# Minibinder variants against a Streptomyces nuclear transport factor 2 family protein

The binder covered an exposed face of β-sheet on a nuclear transport factor 2 family protein from Streptomyces, along with adjoining loops and part of a helix. All structures and effects on binding described here came from computation rather than experiment.

Target sequence: MTTHLTGDAAVAAALTHLLTEHPQLDALTWAVGETPGVLTGRQYAETGHGEIIDACADILGGHVVRSSQQHPAGGHGVAQLVTIYDEVPVEVWASYMLPEGSLTAAELRHVLTGRRLGTVADLEGGDDA

Starting binder sequence: SEAAREFLREQKRDFERRVREVREQIEKYKGHPILRKLFKRALRRMIEWFEEFEREFRREYGL

Folding the sequences together gives this model.
Amino acid sequence: MTTHLTGDAAVAAALTHLLTEHPQLDALTWAVGETPGVLTGRQYAETGHGEIIDACADILGGHVVRSSQQHPAGGHGVAQLVTIYDEVPVEVWASYMLPEGSLTAAELRHVLTGRRLGTVADLEGGDDA
Amino acid sequence: SEAAREFLREQKRDFERRVREVREQIEKYKGHPILRKLFKRALRRMIEWFEEFEREFRREYGL
């Protein structure tokens, strides 16, 4: 008889089981009791697109919510997973810094303002717009 | 500029779609107070992020 725990005792048991079955999720910071009856996982300040949240969703299922926007100078975002594991509600948060490499700020600003970069001046030093 | 205004409109349409998706989860779990609370918290974060993005974007591009 092993499954009649309630409240934060059930959360702690779920965390133990989760990390036993999926040790790679120890990369997250886990908390019991921040929200009563909820298992909370966190990771902050990673470059990328929140890949740990996608990995969590592949393992745990659930629904991913993303709260990031593209910004001409680069950006940052938050991804959130809401799911259930061992009948315990789980929330995982990750923040991340979007890579700058897909467009330069000048290129994106050019597109957004309609301003054309000069071709000859680009060769002379790259400070023309 | 007109290009900047159009980009912002596209971002707003995408944001509104994502909000509707989260609201569907909130309705789906109306019988589960804890999950509903978690989705409502996610929705609040989405809105706060978009409002800050829009404010910064308008400032940067003079809109």

The starting design had two helices, and the second made most of the contacts. Its I34, L35, L38 and F39 lay over the target strands around V82, I84 and P89. Further along, binder A42 and M46 met target V65, binder W49 lay against target V78, and the end of the helix reached target P72 and L112. The first helix ran beside target H63, V65 and R66. Every change below was made in the binder, on the best design so far.

## The sheet face and its bordering loops

The mutant R18->E/L35->R/R45->M scored far below the starting design. Binder R18 had hydrogen-bonded to the backbone of target R66, L35 had rested on target I84, and R45 had lain across target V78 and W93. The mutant could not be placed reliably. A charge beside nonpolar I84 may have been costly, but the three effects could not be separated.

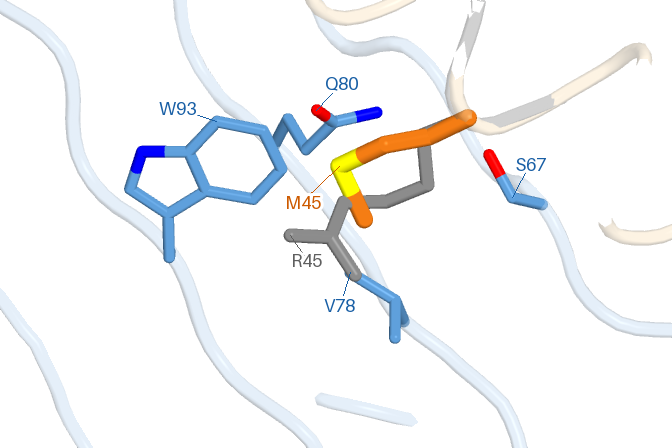
R45->M overlaid on the earlier pose near target S67, V78, Q80 and W93, with the old side chain gray, the new one orange and target residues blue. These views use one predicted model apiece and draw its polar contacts as dashes; the text follows the consensus of the predictions, so the two can differ.

L35->S/W49->N was predicted to bind more weakly than the starting design. The small serine only grazed target I84 and P89. The tryptophan had covered target S67, H76, G77 and V78, whereas asparagine hydrogen-bonded to the backbone of target R66 in a different pose. That bond apparently did not make up for the nonpolar surface removed.

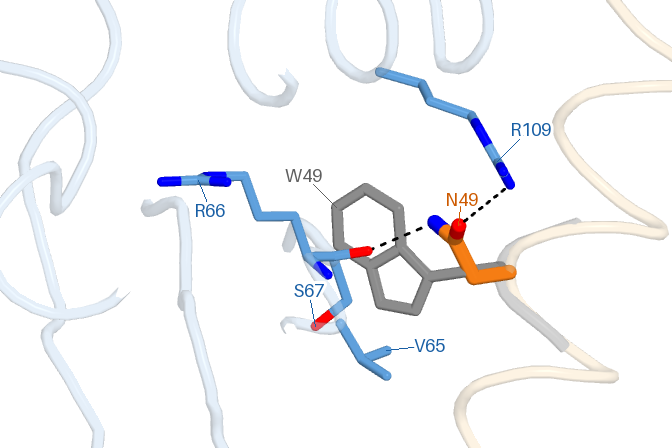
W49->N near target V65, R66, S67 and R109, with the old binder overlaid on the new pose.

Computed binding went down sharply with R18->M/E56->G/Y61->L, and no dependable pose emerged. Methionine could not repeat the arginine's bond to target R66, and leucine lacked the ring that had met target P72 and L112. Binder E56 had only brushed target H71, although glycine there may have weakened the helix itself.

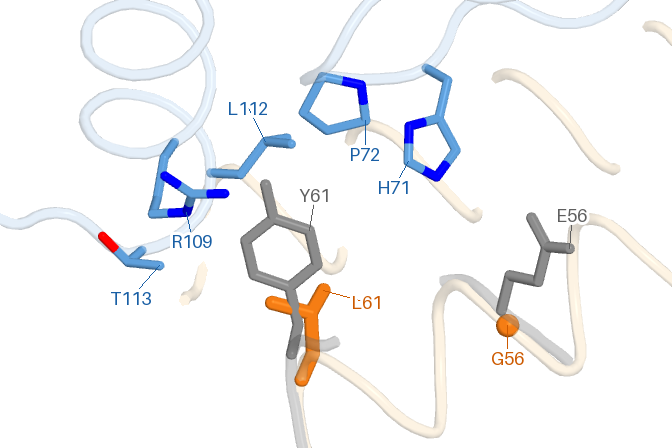
Y61->L and E56->G overlaid on the earlier pose near target H71, P72, R109, L112 and T113.

R18->Y/E60->K brought a large predicted loss and left the binder's position uncertain. Binder E60 had made little contact with target H71, so disruption of the bond between binder R18 and target R66 was a plausible cause. The charge reversal could also have contributed.

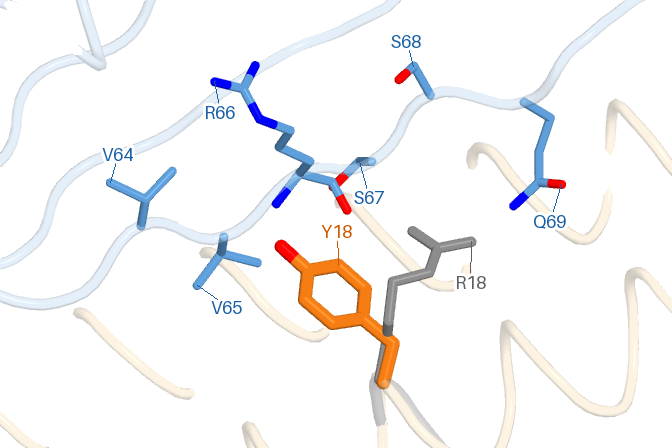
R18->Y overlaid on the earlier pose beside target V64 through Q69.

## The strands around target V82 and V78

The single change L38->V scored below the starting design. The leucine had fitted among target V38, V82 and E91. Valine, shorter and less suited to a helix, probably filled that space poorly, though the modelled complex was too uncertain to confirm this.

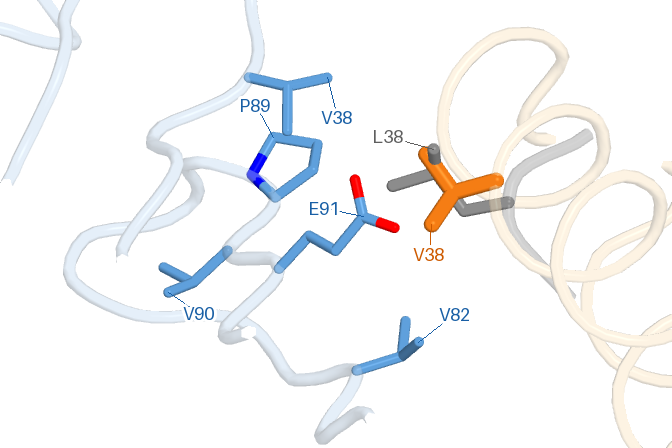
L38->V among target V38, V82, P89, V90 and E91.

R18->L/R41->H/W49->N was expected to hurt binding greatly. Binder R41 had formed a hydrogen bond with target T35 and a salt bridge with target E91, which a shorter, mostly neutral histidine was unlikely to keep. The arginine that bonded to target R66 and the broad ring over target V78 were also gone. No reliable pose was available to show which mattered most.

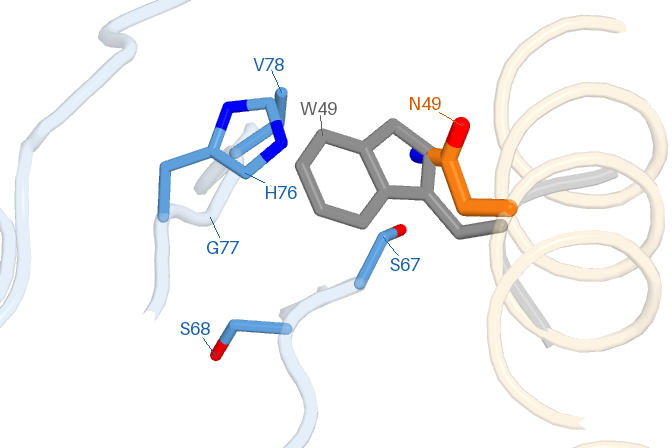
W49->N overlaid on the earlier pose near target S67, S68, H76, G77 and V78.

L35->M gave a predicted gain and became the best design so far. Where leucine had rested on target I84, methionine reached target V82, T83, I84 and P89. Its longer, unbranched side chain seemed to follow this largely nonpolar patch more closely. The gain came even though binder A4 eased away from target L112, and M35 was carried forward.

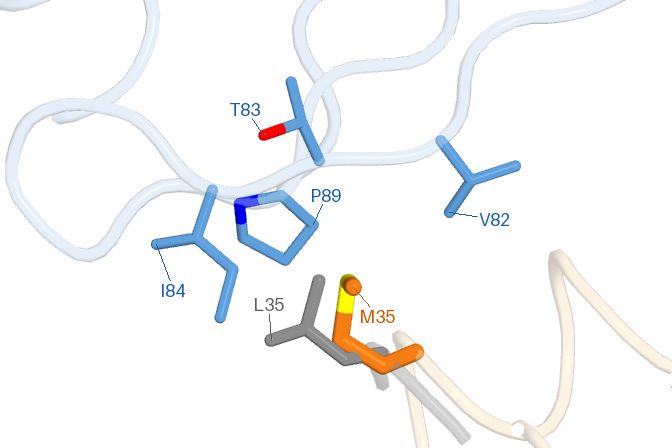
L35->M against target V82, T83, I84 and P89.

On the M35 design, Q11->I/F39->L was predicted to bind much more weakly. Binder F39 had spanned target H63, V65 and V82, but leucine kept only V82. The pose shifted, bringing binder I11 and F7 against target R109 and forming a salt bridge from binder E10 to that arginine. Meanwhile binder V22 left target V65, binder F7 left target L112, and binder R41 lost its bond to target T35. The new contacts apparently could not replace the old ones.

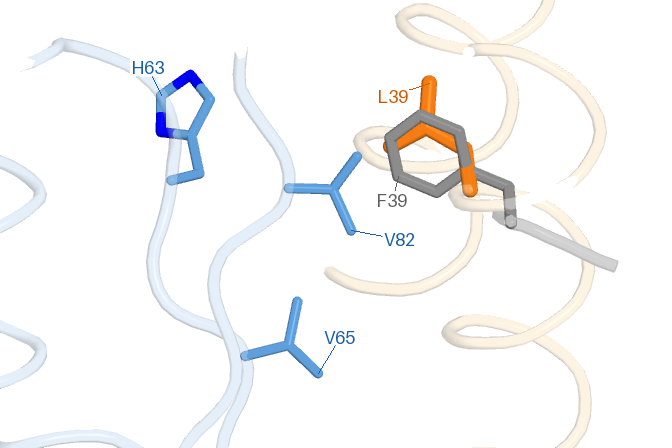
F39->L beside target H63, V65 and V82.

With A3->M/M35->I/F57->W, computed binding went down. Binder position 3 still met target L112, and neither ring at position 57 held a lasting contact. Isoleucine kept target V82, I84 and P89 but missed T83, perhaps because it was shorter and stiffer than methionine. A shift in pose also took binder F7 off target L112, so the loss could not be assigned to position 35 alone.

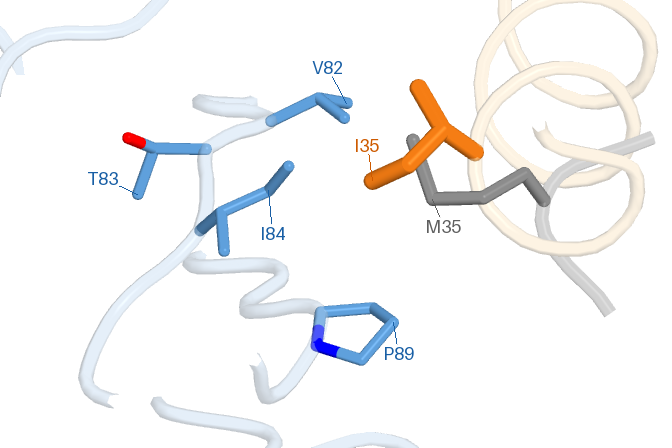
M35->I against target V82, T83, I84 and P89.

## The strand from target H63 to S67

E10->L/M46->N scored below the M35 design. Binder E10 had only skimmed target L117, and leucine found no steady partner. At position 46, packing against target V65 gave way to a hydrogen bond with target S67, while binder F7 gained contact with target Q70. A polar amide was probably a poor substitute for nonpolar cover over the valine.

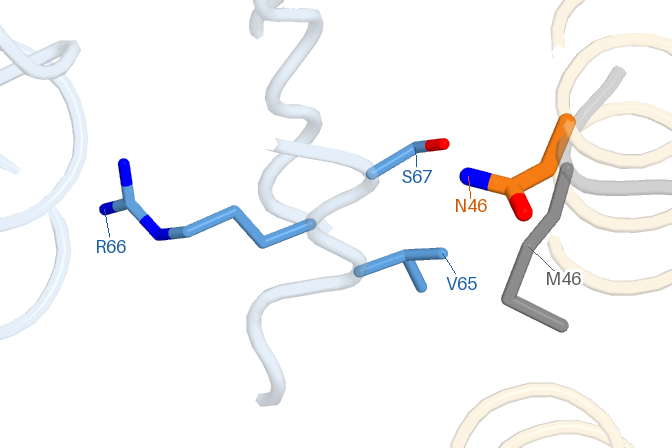
M46->N beside target V65, R66 and S67.

The pair A4->L/F39->L produced a large predicted loss. Binder L4 settled against target L112, and binder R45 gained a hydrogen bond to target Q80. However, leucine at position 39 again gave up target H63 and V65. Two poor mutants sharing this change suggested that the phenylalanine ring was important for bridging neighbouring strands, although neither tested it alone.

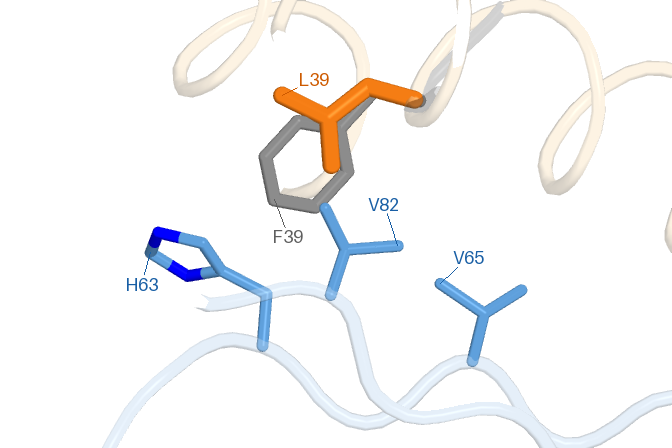
F39->L with target H63, V65 and V82.

W49->H left computed binding about the same, and the change was not kept. Tryptophan had touched target S67, S68, H76, G77 and V78, while histidine held S67 and V78 and added Q69. A smaller aromatic ring thus seemed sufficient here. Asparagine, which lacks a ring, had appeared only in lower-scoring mutants with other changes.

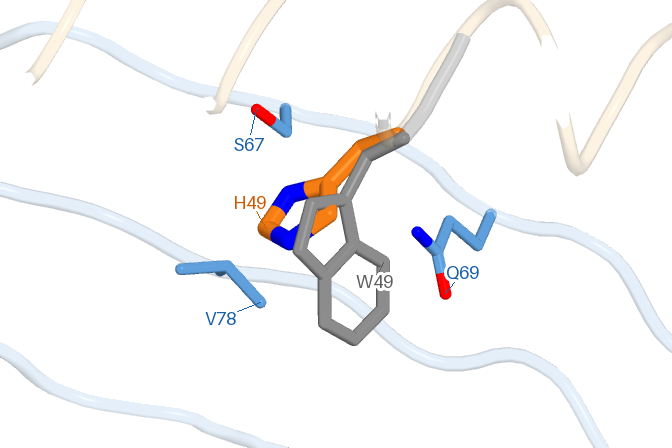
W49->H near target S67, Q69 and V78, with the old binder overlaid on the new pose.

F39->E/M46->R/F57->V scored far below the best design so far and had no trustworthy pose. Binder F39 and M46 had both covered target V65, so putting charges in their place probably spoiled a nonpolar part of the interface. Binder F57 had held no steady target contact in the M35 design.

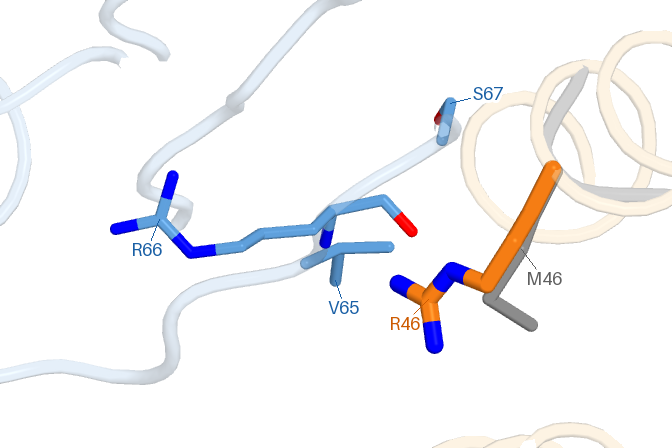
M46->R overlaid on the earlier pose beside target V65, R66 and S67.

## The target helix and the middle of the sheet

Computed binding went down steeply with R18->Q/F39->M/Y61->F. Binder position 18 made only light contact with target R66 before and after, and F61 kept target L108 while adding R109. Methionine at position 39 held target H63 and V82 but missed V65. New contacts also formed with target H71, P72 and Q80, so the contacts did not readily explain the size of the loss. It was, however, consistent with every other mutant lacking F39.

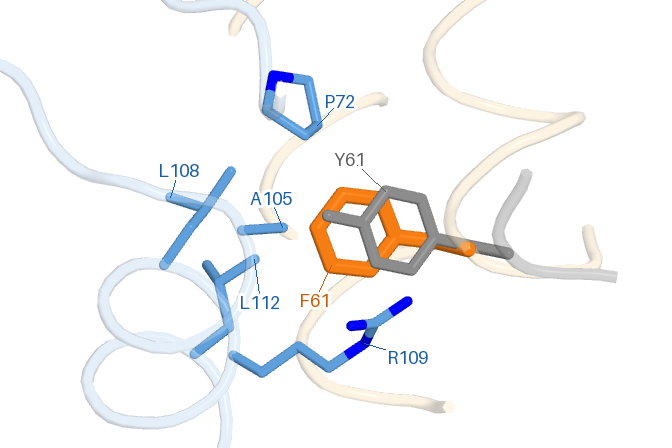
Y61->F near target P72, A105, L108, R109 and L112.

F7->Y/R45->V was predicted to bind more tightly than the M35 design, and both changes were carried forward. Binder F7 had lain against target L112 and L117. Tyrosine kept L112 and reached target Q70, where its hydroxyl may have suited the polar loop. Valine preserved the contact with target W93, and binder R41 now leaned on that ring too, possibly because its smaller neighbour left room. Either change could have supplied the gain.

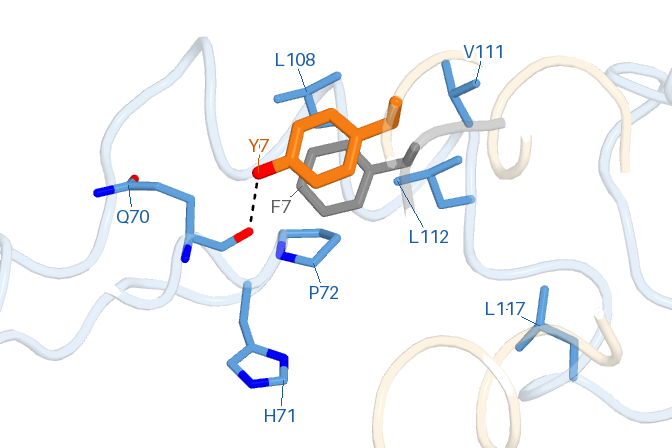
F7->Y near target Q70, H71, P72, L108, V111, L112 and L117.

Adding A3->L/K37->M/M46->L made computed binding go up, and all three changes were kept. Binder positions 3 and 37 remained only loosely in touch with target L112 and T35, respectively. Leucine at position 46 retained target V65, added packing against target S67 and formed a backbone hydrogen bond with it. Binder R18 gained a bond to the backbone of target S68, while binder W49 lost its contacts with target Q69. The contacts pointed toward L46, but no mutant isolated it.

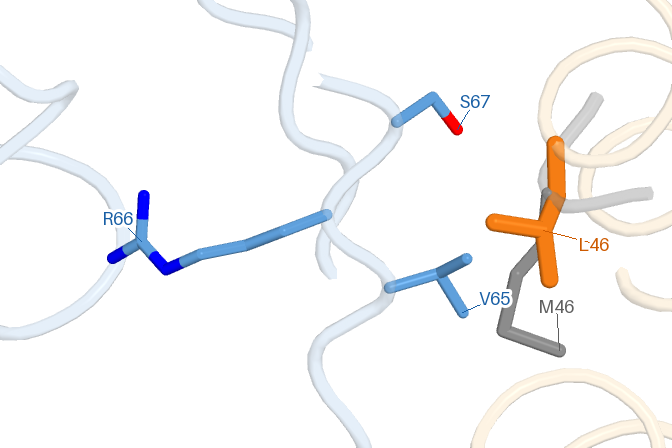
M46->L beside target V65, R66 and S67.

## The whole interface

The best design overall carried A3->L/F7->Y/L35->M/K37->M/R45->V/M46->L. It scored far above the starting design, and its interface was modelled with confidence.

Final binder sequence: SELAREYLREQKRDFERRVREVREQIEKYKGHPIMRMLFKRALRVLIEWFEEFEREFRREYGL

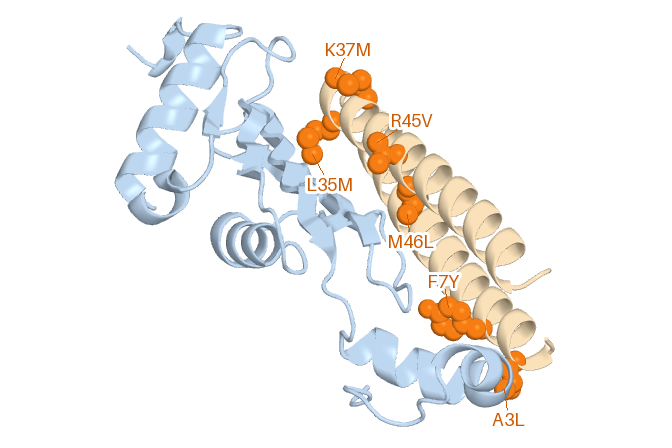
The final complex, with the target pale blue, the binder pale orange and side chains that differ from the start as orange spheres.

The predictions favored a nonpolar stripe along the binder's second helix, fitted to the target's sheet. Single changes supported flexible methionine at position 35, over target V82 to I84, and leucine rather than valine at 38. Combined changes pointed to phenylalanine at 39, across target H63 and V82, and leucine at 46, against target V65 and S67. Position 49 accepted either tryptophan or histidine over target V78.

Around that stripe, the favored design used R18 to hydrogen-bond to the backbone of target R66 and S68, and R41 to pair with target E91. It also placed compact V45 on target W93 and Y7 between the target helix and the backbone of Q70. The predictions argued against charged or small polar side chains at binder positions 35, 39 and 46, asparagine at 49, and replacing F39 or R18, though these warnings all came from mutants with several changes. Extra contacts at the rim did not rescue predicted binding when coverage of the sheet was lost.